# A helical minibinder against a charged site on isoprenyl transferase

This site on the isoprenyl transferase of Candidatus Uhrbacteria poses a problem of mixed chemistry. Arginines and glutamates surround a nonpolar patch of leucine, proline and phenylalanine, so a partner must fit an oily surface amid charges of both signs. All structures and binding effects here are computed rather than measured, and may be mistaken.

Target sequence: MKHLAIILDGNRRWARDHRLPSLEGHRRGYENLKTIGLAALERGVEYLSVFAFSTENWKRSQEEVGFLMELFLGALTRELDFFVEHDVRLRVVGRREGLSDKIVDAIDAAQAKTAGGKRGQINVCINYGGRAEIVDAMKKLATAGRDSDDIDETLVAASMWTVGIPEPDMIVRTGGERRLSGFLTWSGVYSELKFVDKYWPDFSVEDLEECLYDFEHRQRRFGE

Starting 83-residue binder: QSSSEMSKILSAMLKIQISIVKALIEEAKEQGNDDMVEYLEEMLEVLEELLEGAEDGDDFEEAFEHIKIHAEYIRYAIRRLAQ

Co-folded model of the target and the binder:
């Protein structure tokens, strides 16, 4: 498994089930990302991508959106040393428009400070949408004045937000829903899909190992 | 006794949090902040469930931990409404 992608769903339902404030579910989900992220990289995963905030999530309440933005900012600033100490590269994938200048500056600084990490890379998808990614790539190509005869899958891939990241081998979604919600629409077209009923805060290292094992069995069984 | 006194203390703390959240709901309604009203009403439901459990003598360590966590989010709501 070179690239594992995860849709982190179920945080608020987890909190409600534990009689906690719904926004605490997001904080616990962030703590679990740190645990599972390191566990994945330790098990030979080179790239871990996580769907943290979609272009559709701006429709959520101002309280939830505001809380999530402060959580992202804290992760990229106050908690950045955690990733530095564990030799992890961070990359934030998504649209910059709509994010505060403070968050954009934190993204740039965090990416620069962690660029030398050797354990592997965590891609945090913030303000990400698969259709939005494709539209932005099309605008980039149109602005560059590319001849239609020069446009192919290689050029399109080079224009995507995910440029330089290999395609995901597997996309996992927690929380019981069985859809991708626009996650990695271009790059994930051939990915293995796995849907897990557990809420993200309950997703364990054992669950991660099961995903890795299942991927290896699919490859052998369907070796084509 | 000690166990009965602890149940009364935890219940009193939860009643205080419930009173604060009810006041914040009224403030949010006054501001026309429908999102905050919905958020606080959800929290109120959870706090009332916790109070019922504390009065029934549920795990005191767990109840105290819930009180601490809810206090953080009550403060968050206060900050948002003060804007």
């Amino acid at each position: 498994m070179k690239h594992l992608a995860i849709i982190l769903d179920g945080n608020r339902r987890w909190a409600r089930d534990h009689r906690l404030p719904s926004l605490e579910g997001h904080r616990r989900g962030y703590e679990n990302l740190k645990t599972i992220g390191l566990a994945a990289l330790e098990r030979g995963v080179e790239y871990l991508s996580v769907f943290a905030f979609s272009t559709e999530n701006w429709k959520r309440s101002q309280e939830e959106v505001g809380f999530l933005m402060e959580l992202f900012l804290g992760a990229l600033t106050r908690e950045l040393d955690f990733f530095v100490e564990h030799d992890v590269r961070l990359r934030v994938v998504g649209r910059r428009e709509g994010l505060s200048d403070k968050i954009v500056d934190a993204i740039d600084a965090a990416q620069a400070k962690t660029a030398g990490g050797k354990r592997g890379q965590i891609n945090v998808c913030i303000n990400y949408g698969g259709r939005a990614e494709i539209v932005d790539a099309m605008k980039k190509l149109a602005t560059a004045g590319r001849d239609s005869d020069d446009i192919d899958e290689t050029l399109v891939a080079a224009s995507m937000w995910t440029v330089g990241i290999p395609e995901p081998d597997m996309i996992v979604r927690t929380g019981g829903e069985r859809r991708l919600s626009g996650f990695l629409t271009w790059s994930g077209v051939y990915s293995e899909l796995k849907f897990v009923d557990k809420y993200w805060p309950d997703f364990s290292v054992e669950d991660l190992e099961e995903c890795l094992y299942d991927f290896e069995h699919r490859q052998r069984r369907f070796g084509e | 006794q000690s166990s009965s006194e602890m149940s009364k203390i935890l219940s009193a703390m939860l009643k205080i949090q419930i009173s604060i959240v009810k006041a914040l709901i009224e403030e949010a309604k006054e501001q026309g902040n429908d999102d905050m009203v919905e958020y606080l009403e959800e929290m109120l439901e959870v706090l009332e469930e916790l109070l019922e459990g504390a009065e029934d003598g549920d795990d005191f360590e767990e109840a105290f931990e819930h009180i601490k966590i809810h206090a953080e989010y009550i403060r968050y709501a206060i900050r948002r409404l003060a804007q």

Each round mutates the working design, the best binder so far, and is judged against it.

## Binder helices 2 and 3

Round 1 is Met36Ile+Glu62Val+Arg80Glu. Binder Met36 packs against target Glu63, Glu62 forms a salt bridge with target Arg19, and Arg80 grazes target Gln62, Glu63 and Gly66. In silico, the variant's affinity declines. Ile36 still meets Glu63, but Val62 and Glu80 have no lasting contact. Losing an ion pair and placing an acid near an acidic surface may both contribute.

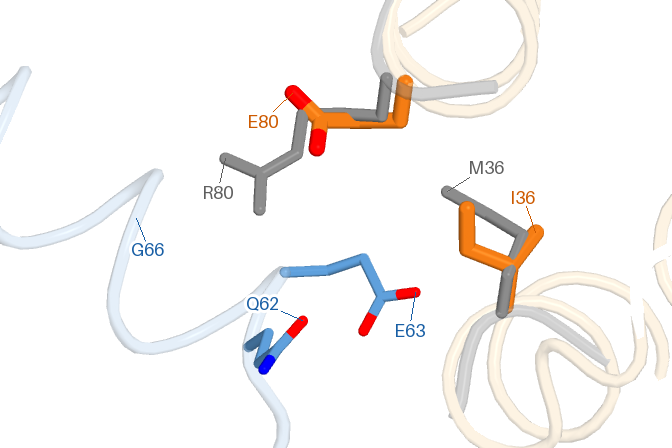
Arg80Glu and Met36Ile near target Gln62, Glu63 and Gly66, with old side chains gray, new ones orange and target residues blue. In every panel, a dashed line is a polar contact in that particular model; a bond that most other predictions lack is treated as absent in the text.

Round 2 is Tyr39Phe+Glu49Asp+Tyr76Gln. Both tyrosines rest on target Leu23, and Tyr76 also covers Phe67 and hydrogen-bonds to the backbone of Glu63 and Phe67. Binder Glu49 pairs with target Arg16. The combination likely disfavors complex formation strongly. Phe39 keeps its packing, but Gln76 disengages, Asp49 only brushes Arg16 and Arg19, and binder Glu62 loses its salt bridge. Shorter reach at 49 and the missing ring at 76 are plausible causes.

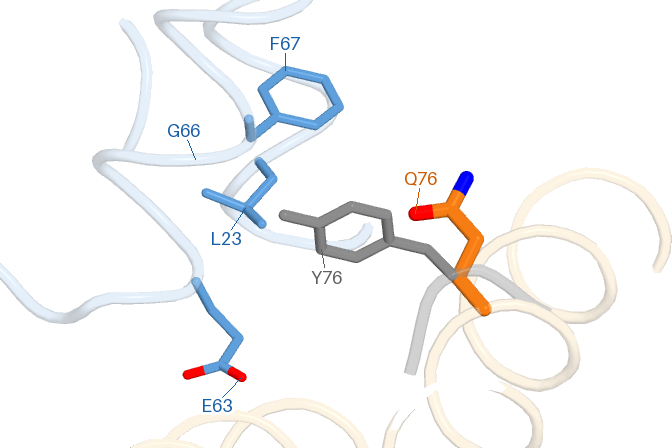
Tyr76Gln beside target Leu23, Glu63, Gly66 and Phe67.

Round 3 is Asn33Arg+Asp58Trp+Tyr73Asn. The binder's loop residues Asn33 and Asp58 skim target Glu63 and Arg19, respectively. Tyr73 lies against target Pro21, Leu23, Glu24 and Phe67 and hydrogen-bonds to Glu24. With these mutations, predicted binding weakens sharply. No reliable complex emerges, so the new contacts are unknown. Suspicion falls on position 73, since asparagine is too small and polar to replace the ring.

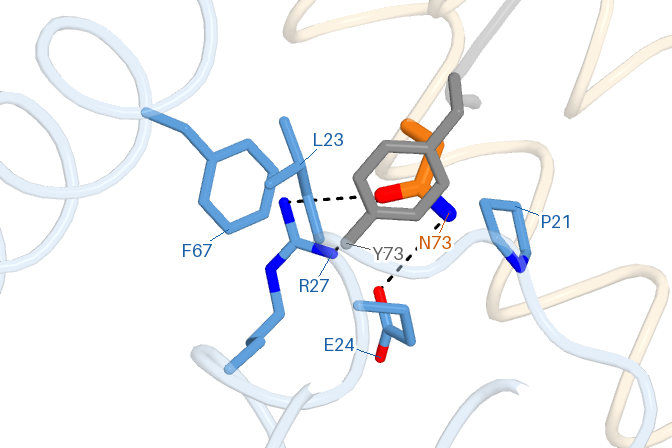
Tyr73Asn beside target Pro21, Leu23, Glu24, Arg27 and Phe67.

Round 4 is Val46Phe+Tyr73Arg. Binder Val46 packs against target Arg16 and Arg19, while Tyr73 covers the nonpolar patch. For this variant, the modelled strength of binding shrinks greatly. The binder's placement is again uncertain. Arginine may be a poor cover for the patch, or phenylalanine may crowd the space that valine fills.

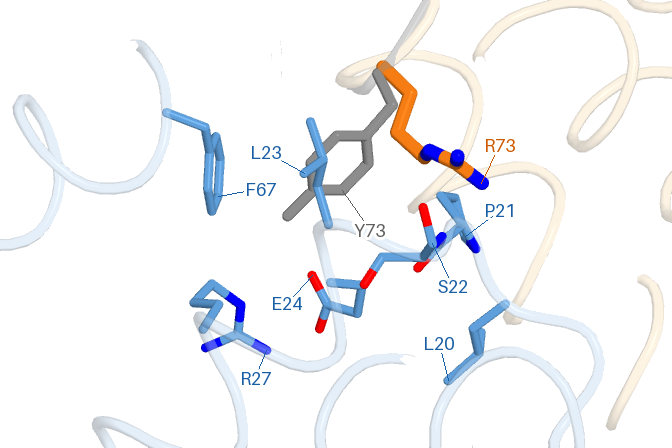
Tyr73Arg, overlaid on the earlier pose, with target Leu20 through Glu24, Arg27 and Phe67.

## The acidic edge and the Arg19 loop

Round 5 is Asp35Asn+Leu50Ala. Binder Asp35 touches target Ser61 and hydrogen-bonds to the Gln62 backbone, close to the like charge of Glu63. Leu50 leans on target Arg19. In silico, the variant's affinity falls. Asn35 retains only Ser61, and Ala50 loses touch with the target. Binder Glu62 and His66 also release Arg19, and Tyr76 leaves Leu23. Looser packing around Arg19 may outweigh any relief of repulsion.

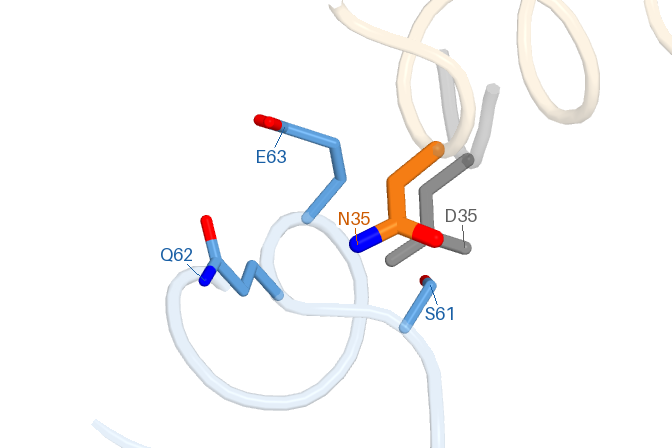
Asp35Asn beside target Ser61, Gln62 and Glu63.

Round 6 is Asp35Ser+His66Ile. Asp35 faces target Glu63, while binder His66 packs on target Arg19 and Leu20 and hydrogen-bonds to the His18 backbone. The pair likely favors complex formation, and it enters the working design. Ser35 keeps Ser61 and hydrogen-bonds to Glu63, Ile66 preserves the packing, and binder His70 gains a hydrogen bond to the Arg19 backbone. Turning repulsion into a hydrogen bond could explain the gain, although Ile66 may share the credit.

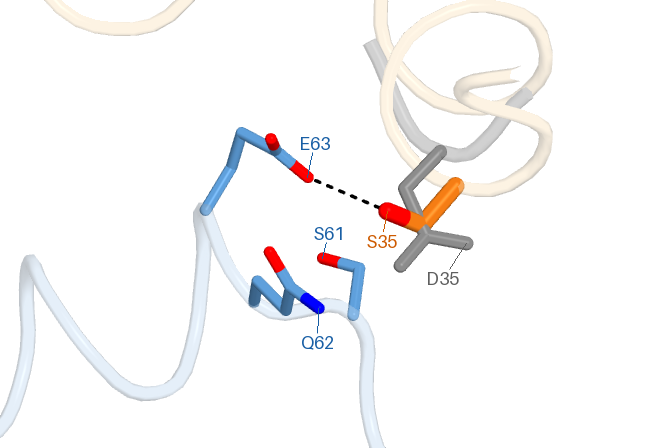
Asp35Ser beside target Ser61, Gln62 and Glu63.

## The nonpolar patch and its flanks

Round 7 is Tyr39Lys+Glu45Asp. Tyr39 packs on target Leu23, and binder Glu45 forms a salt bridge with target Arg16. With these mutations, computed binding weakens severely. The model finds no convincing arrangement of the partners. Lysine presumably suits leucine less well than a ring does, and aspartate may fall short of Arg16.

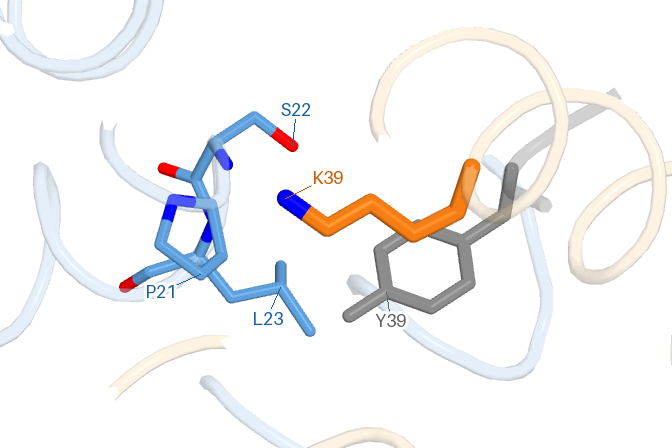
Tyr39Lys, overlaid on the earlier pose, with target Pro21, Ser22 and Leu23.

Round 8 is His70Ile+Tyr76Arg. His70 contacts target Leu20, Pro21 and the Arg19 backbone, while Tyr76 contacts target Leu23, Phe67 and the Glu63 backbone. For this variant, the predicted strength of binding persists about unchanged, and the working design stays as it is. Ile70 keeps only Pro21. Arg76 still packs on Phe67 and forms salt bridges with target Glu63 and Glu70, and binder Arg80 also pairs with Glu63. These ion pairs may offset the lost packing and hydrogen bonds.

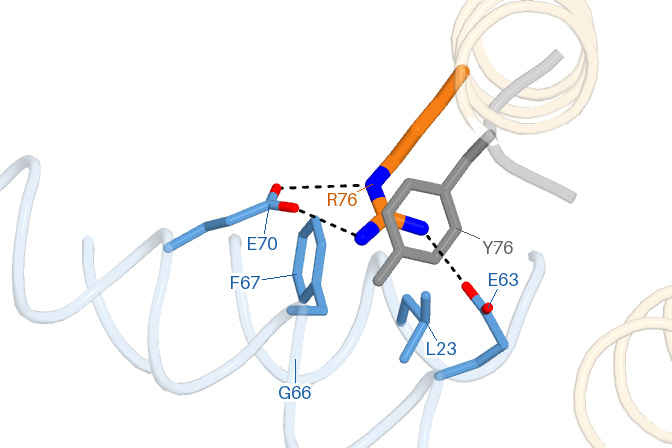
Tyr76Arg beside target Leu23, Glu63, Gly66, Phe67 and Glu70.

Round 9 is Ser19Gly+Lys68Arg+Arg80Lys. Binder Ser19, in helix 1, and Lys68 have no stable target contact, whereas Arg80 now hydrogen-bonds to the backbone of target Gln62. In silico, affinity improves, and all three mutations are kept. Lys80 forms a salt bridge with target Glu70, while Gly19 and Arg68 remain off the interface. The bridge is the most visible explanation, though indirect effects are possible. The gain comes despite binder His70 and Tyr76 losing backbone hydrogen bonds to the target, and Tyr76 slipping off Leu23.

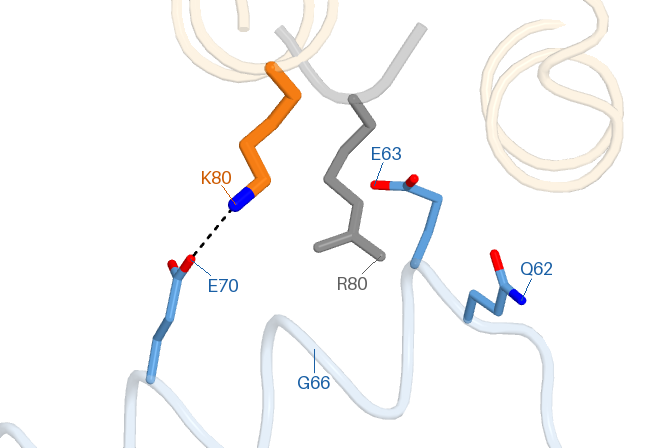
Arg80Lys beside target Gln62, Glu63, Gly66 and Glu70.

Round 10 is Glu45Gln+Glu49Leu+Tyr73Met. Both binder glutamates pair with target Arg16, and Tyr73 spans the patch and bonds to target Glu24. The combination likely disfavors complex formation by a wide margin. Gln45 and Leu49 disengage, and binder Val46 also leaves Arg16. Met73 retains Pro21 and Phe67 but not Leu23 or Glu24. Both the abandoned arginine and the thinner coverage of the patch probably matter.

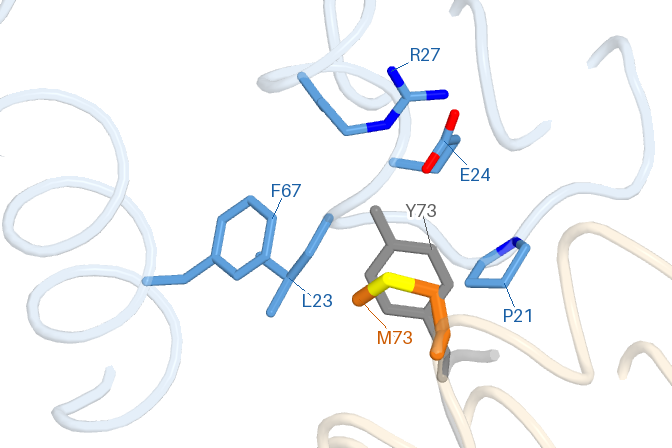
Tyr73Met beside target Pro21, Leu23, Glu24, Arg27 and Phe67.

Round 11 is Ser35Gly+Tyr73Trp. Ser35 hydrogen-bonds to target Glu63, and Tyr73 again starts at the center of the patch. With this pair, predicted binding holds roughly steady, so neither mutation is adopted. Gly35 makes only glancing contact. Trp73 reproduces the tyrosine's contacts, including the Glu24 hydrogen bond, and extends to target Arg27, which also pairs with binder Glu72. A large ring bearing a hydrogen-bond donor appears to be what this position needs.

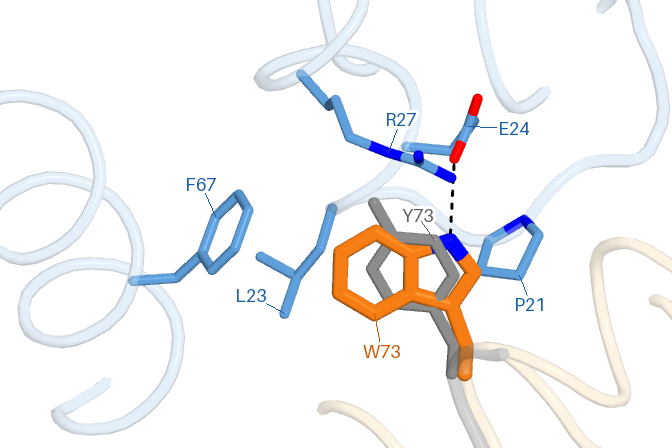
Tyr73Trp beside target Pro21, Leu23, Glu24, Arg27 and Phe67.

## Around the rim of the interface

Round 12 is Met36Glu+Asp58Gln. Met36 packs against target Glu63, and Asp58 has no persistent contact. For this variant, the expected strength of binding shrinks markedly. Glu36 puts a negative charge beside Glu63, while Gln58 stays unengaged. The links from binder Ser35 to Glu63 and from Lys80 to target Glu70 both break, suggesting that repulsion unsettles this whole edge.

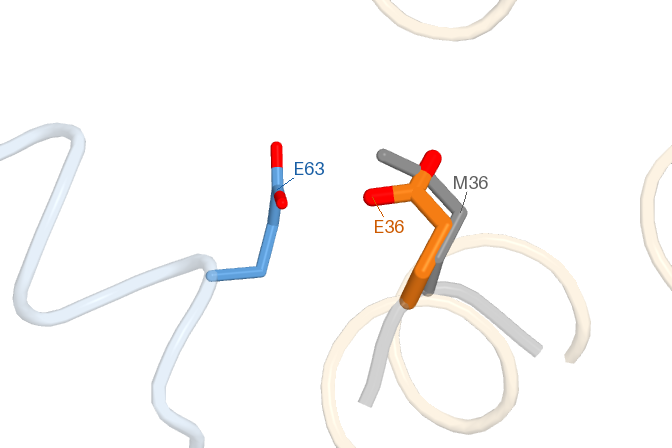
Met36Glu beside target Glu63.

Round 13 is Ser35Gly+Ile66Gln. Ser35 bonds to target Glu63, and Ile66 packs on target Arg19 and Leu20. In silico, affinity rises, and both mutations are carried forward. Gln66 keeps Leu20 and restores the hydrogen bond to the His18 backbone once made by histidine. Gly35 hardly meets the target, but binder Asn33 takes over hydrogen bonding to Glu63. Binder Glu62 loses its bridge to Arg19, so that pair seems dispensable. Gln66 is a plausible source of the gain, since Gly35 brings no net gain in round 11, but neither is tested alone.

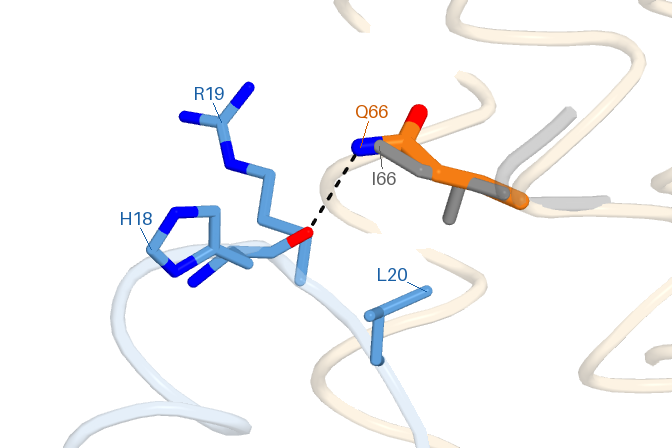
Ile66Gln beside target His18, Arg19 and Leu20.

Round 14 is His70Gln+Tyr76Asn. His70 rests on target Leu20 and Pro21, and Tyr76 on target Phe67. The pair likely disfavors complex formation heavily. No dependable binding geometry is found. Since round 8 tolerates replacing both rings, the trouble may lie in these particular amides: asparagine offers neither tyrosine's surface nor arginine's reach and charge.

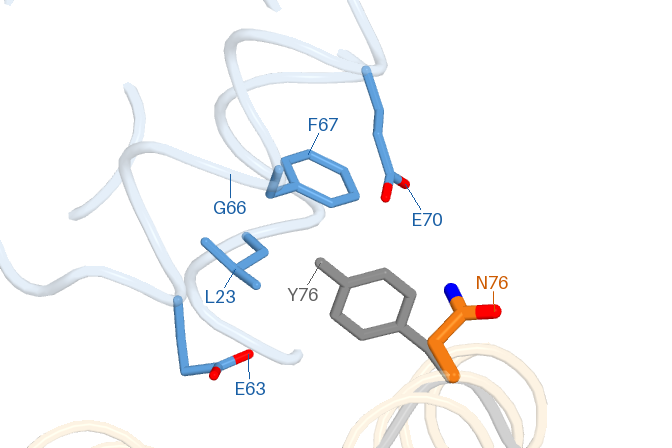
Tyr76Asn, overlaid on the earlier pose, with target Leu23, Glu63, Gly66, Phe67 and Glu70.

Round 15 is Val46Trp+Glu49Asp. Val46 packs against target Arg16 and Arg19, and Glu49 now forms salt bridges with both. With these mutations, modelled binding weakens substantially. Trp46 still touches both arginines, but Asp49 merely packs on Arg19. Binder Glu42 loses its bridge to target Arg12, and Ile69 leaves target Pro21. The shortened acid probably cannot reach, and the bulky indole may displace its neighbors.

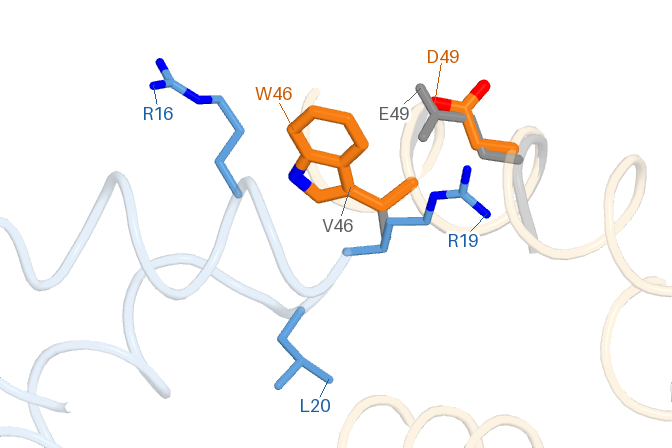
Val46Trp and Glu49Asp beside target Arg16, Arg19 and Leu20.

## What the site asks of a binder

The best design overall comes from round 13 and differs from the start by Ser19Gly+Asp35Gly+His66Gln+Lys68Arg+Arg80Lys. Its interface is confidently modelled, and its predicted binding is far better than the starting binder's.

Final binder: QSSSEMSKILSAMLKIQIGIVKALIEEAKEQGNDGMVEYLEEMLEVLEELLEGAEDGDDFEEAFEQIRIHAEYIRYAIRKLAQ

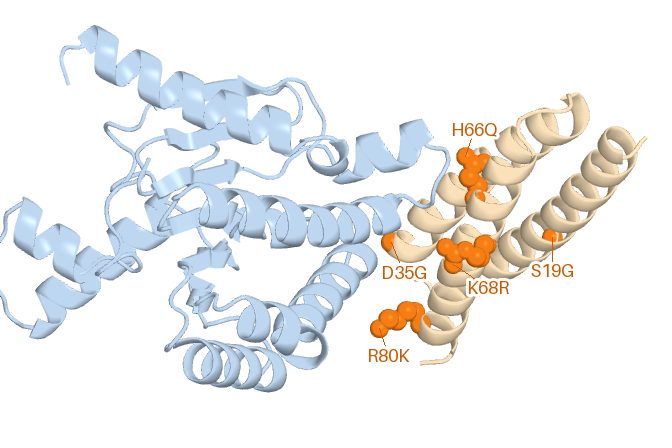
The final complex, with the target pale blue, the binder pale orange and side chains that differ from the start as orange spheres.

Because mutations come in groups, the preferences of single positions are inferences. On the target's patch of Leu20, Pro21, Leu23 and Phe67, the predictions favor tyrosine or tryptophan at binder position 73, which also donates a hydrogen bond to target Glu24. Binder Tyr39, Met43, Ile69 and His70 complete the packing. Position 76 appears to need enough side chain to reach Phe67, as tyrosine and arginine do.

Toward target Arg12, Arg16 and Arg19, the predictions favor keeping the binder's glutamates, notably Glu42 and Glu49, with compact Val46 and nonpolar Leu50 alongside. Glutamine at 66 suits the target's His18 backbone and Leu20. Near target Glu63, they favor serine or glycine at 35 and methionine at 36, with lysine at 80 to meet target Glu70.

The predictions argue against acids facing the target's acidic edge, shortened or neutralized glutamates facing its arginines, bulky rings at 46, lysine at 39, amides at 76 and nonaromatic residues at 73.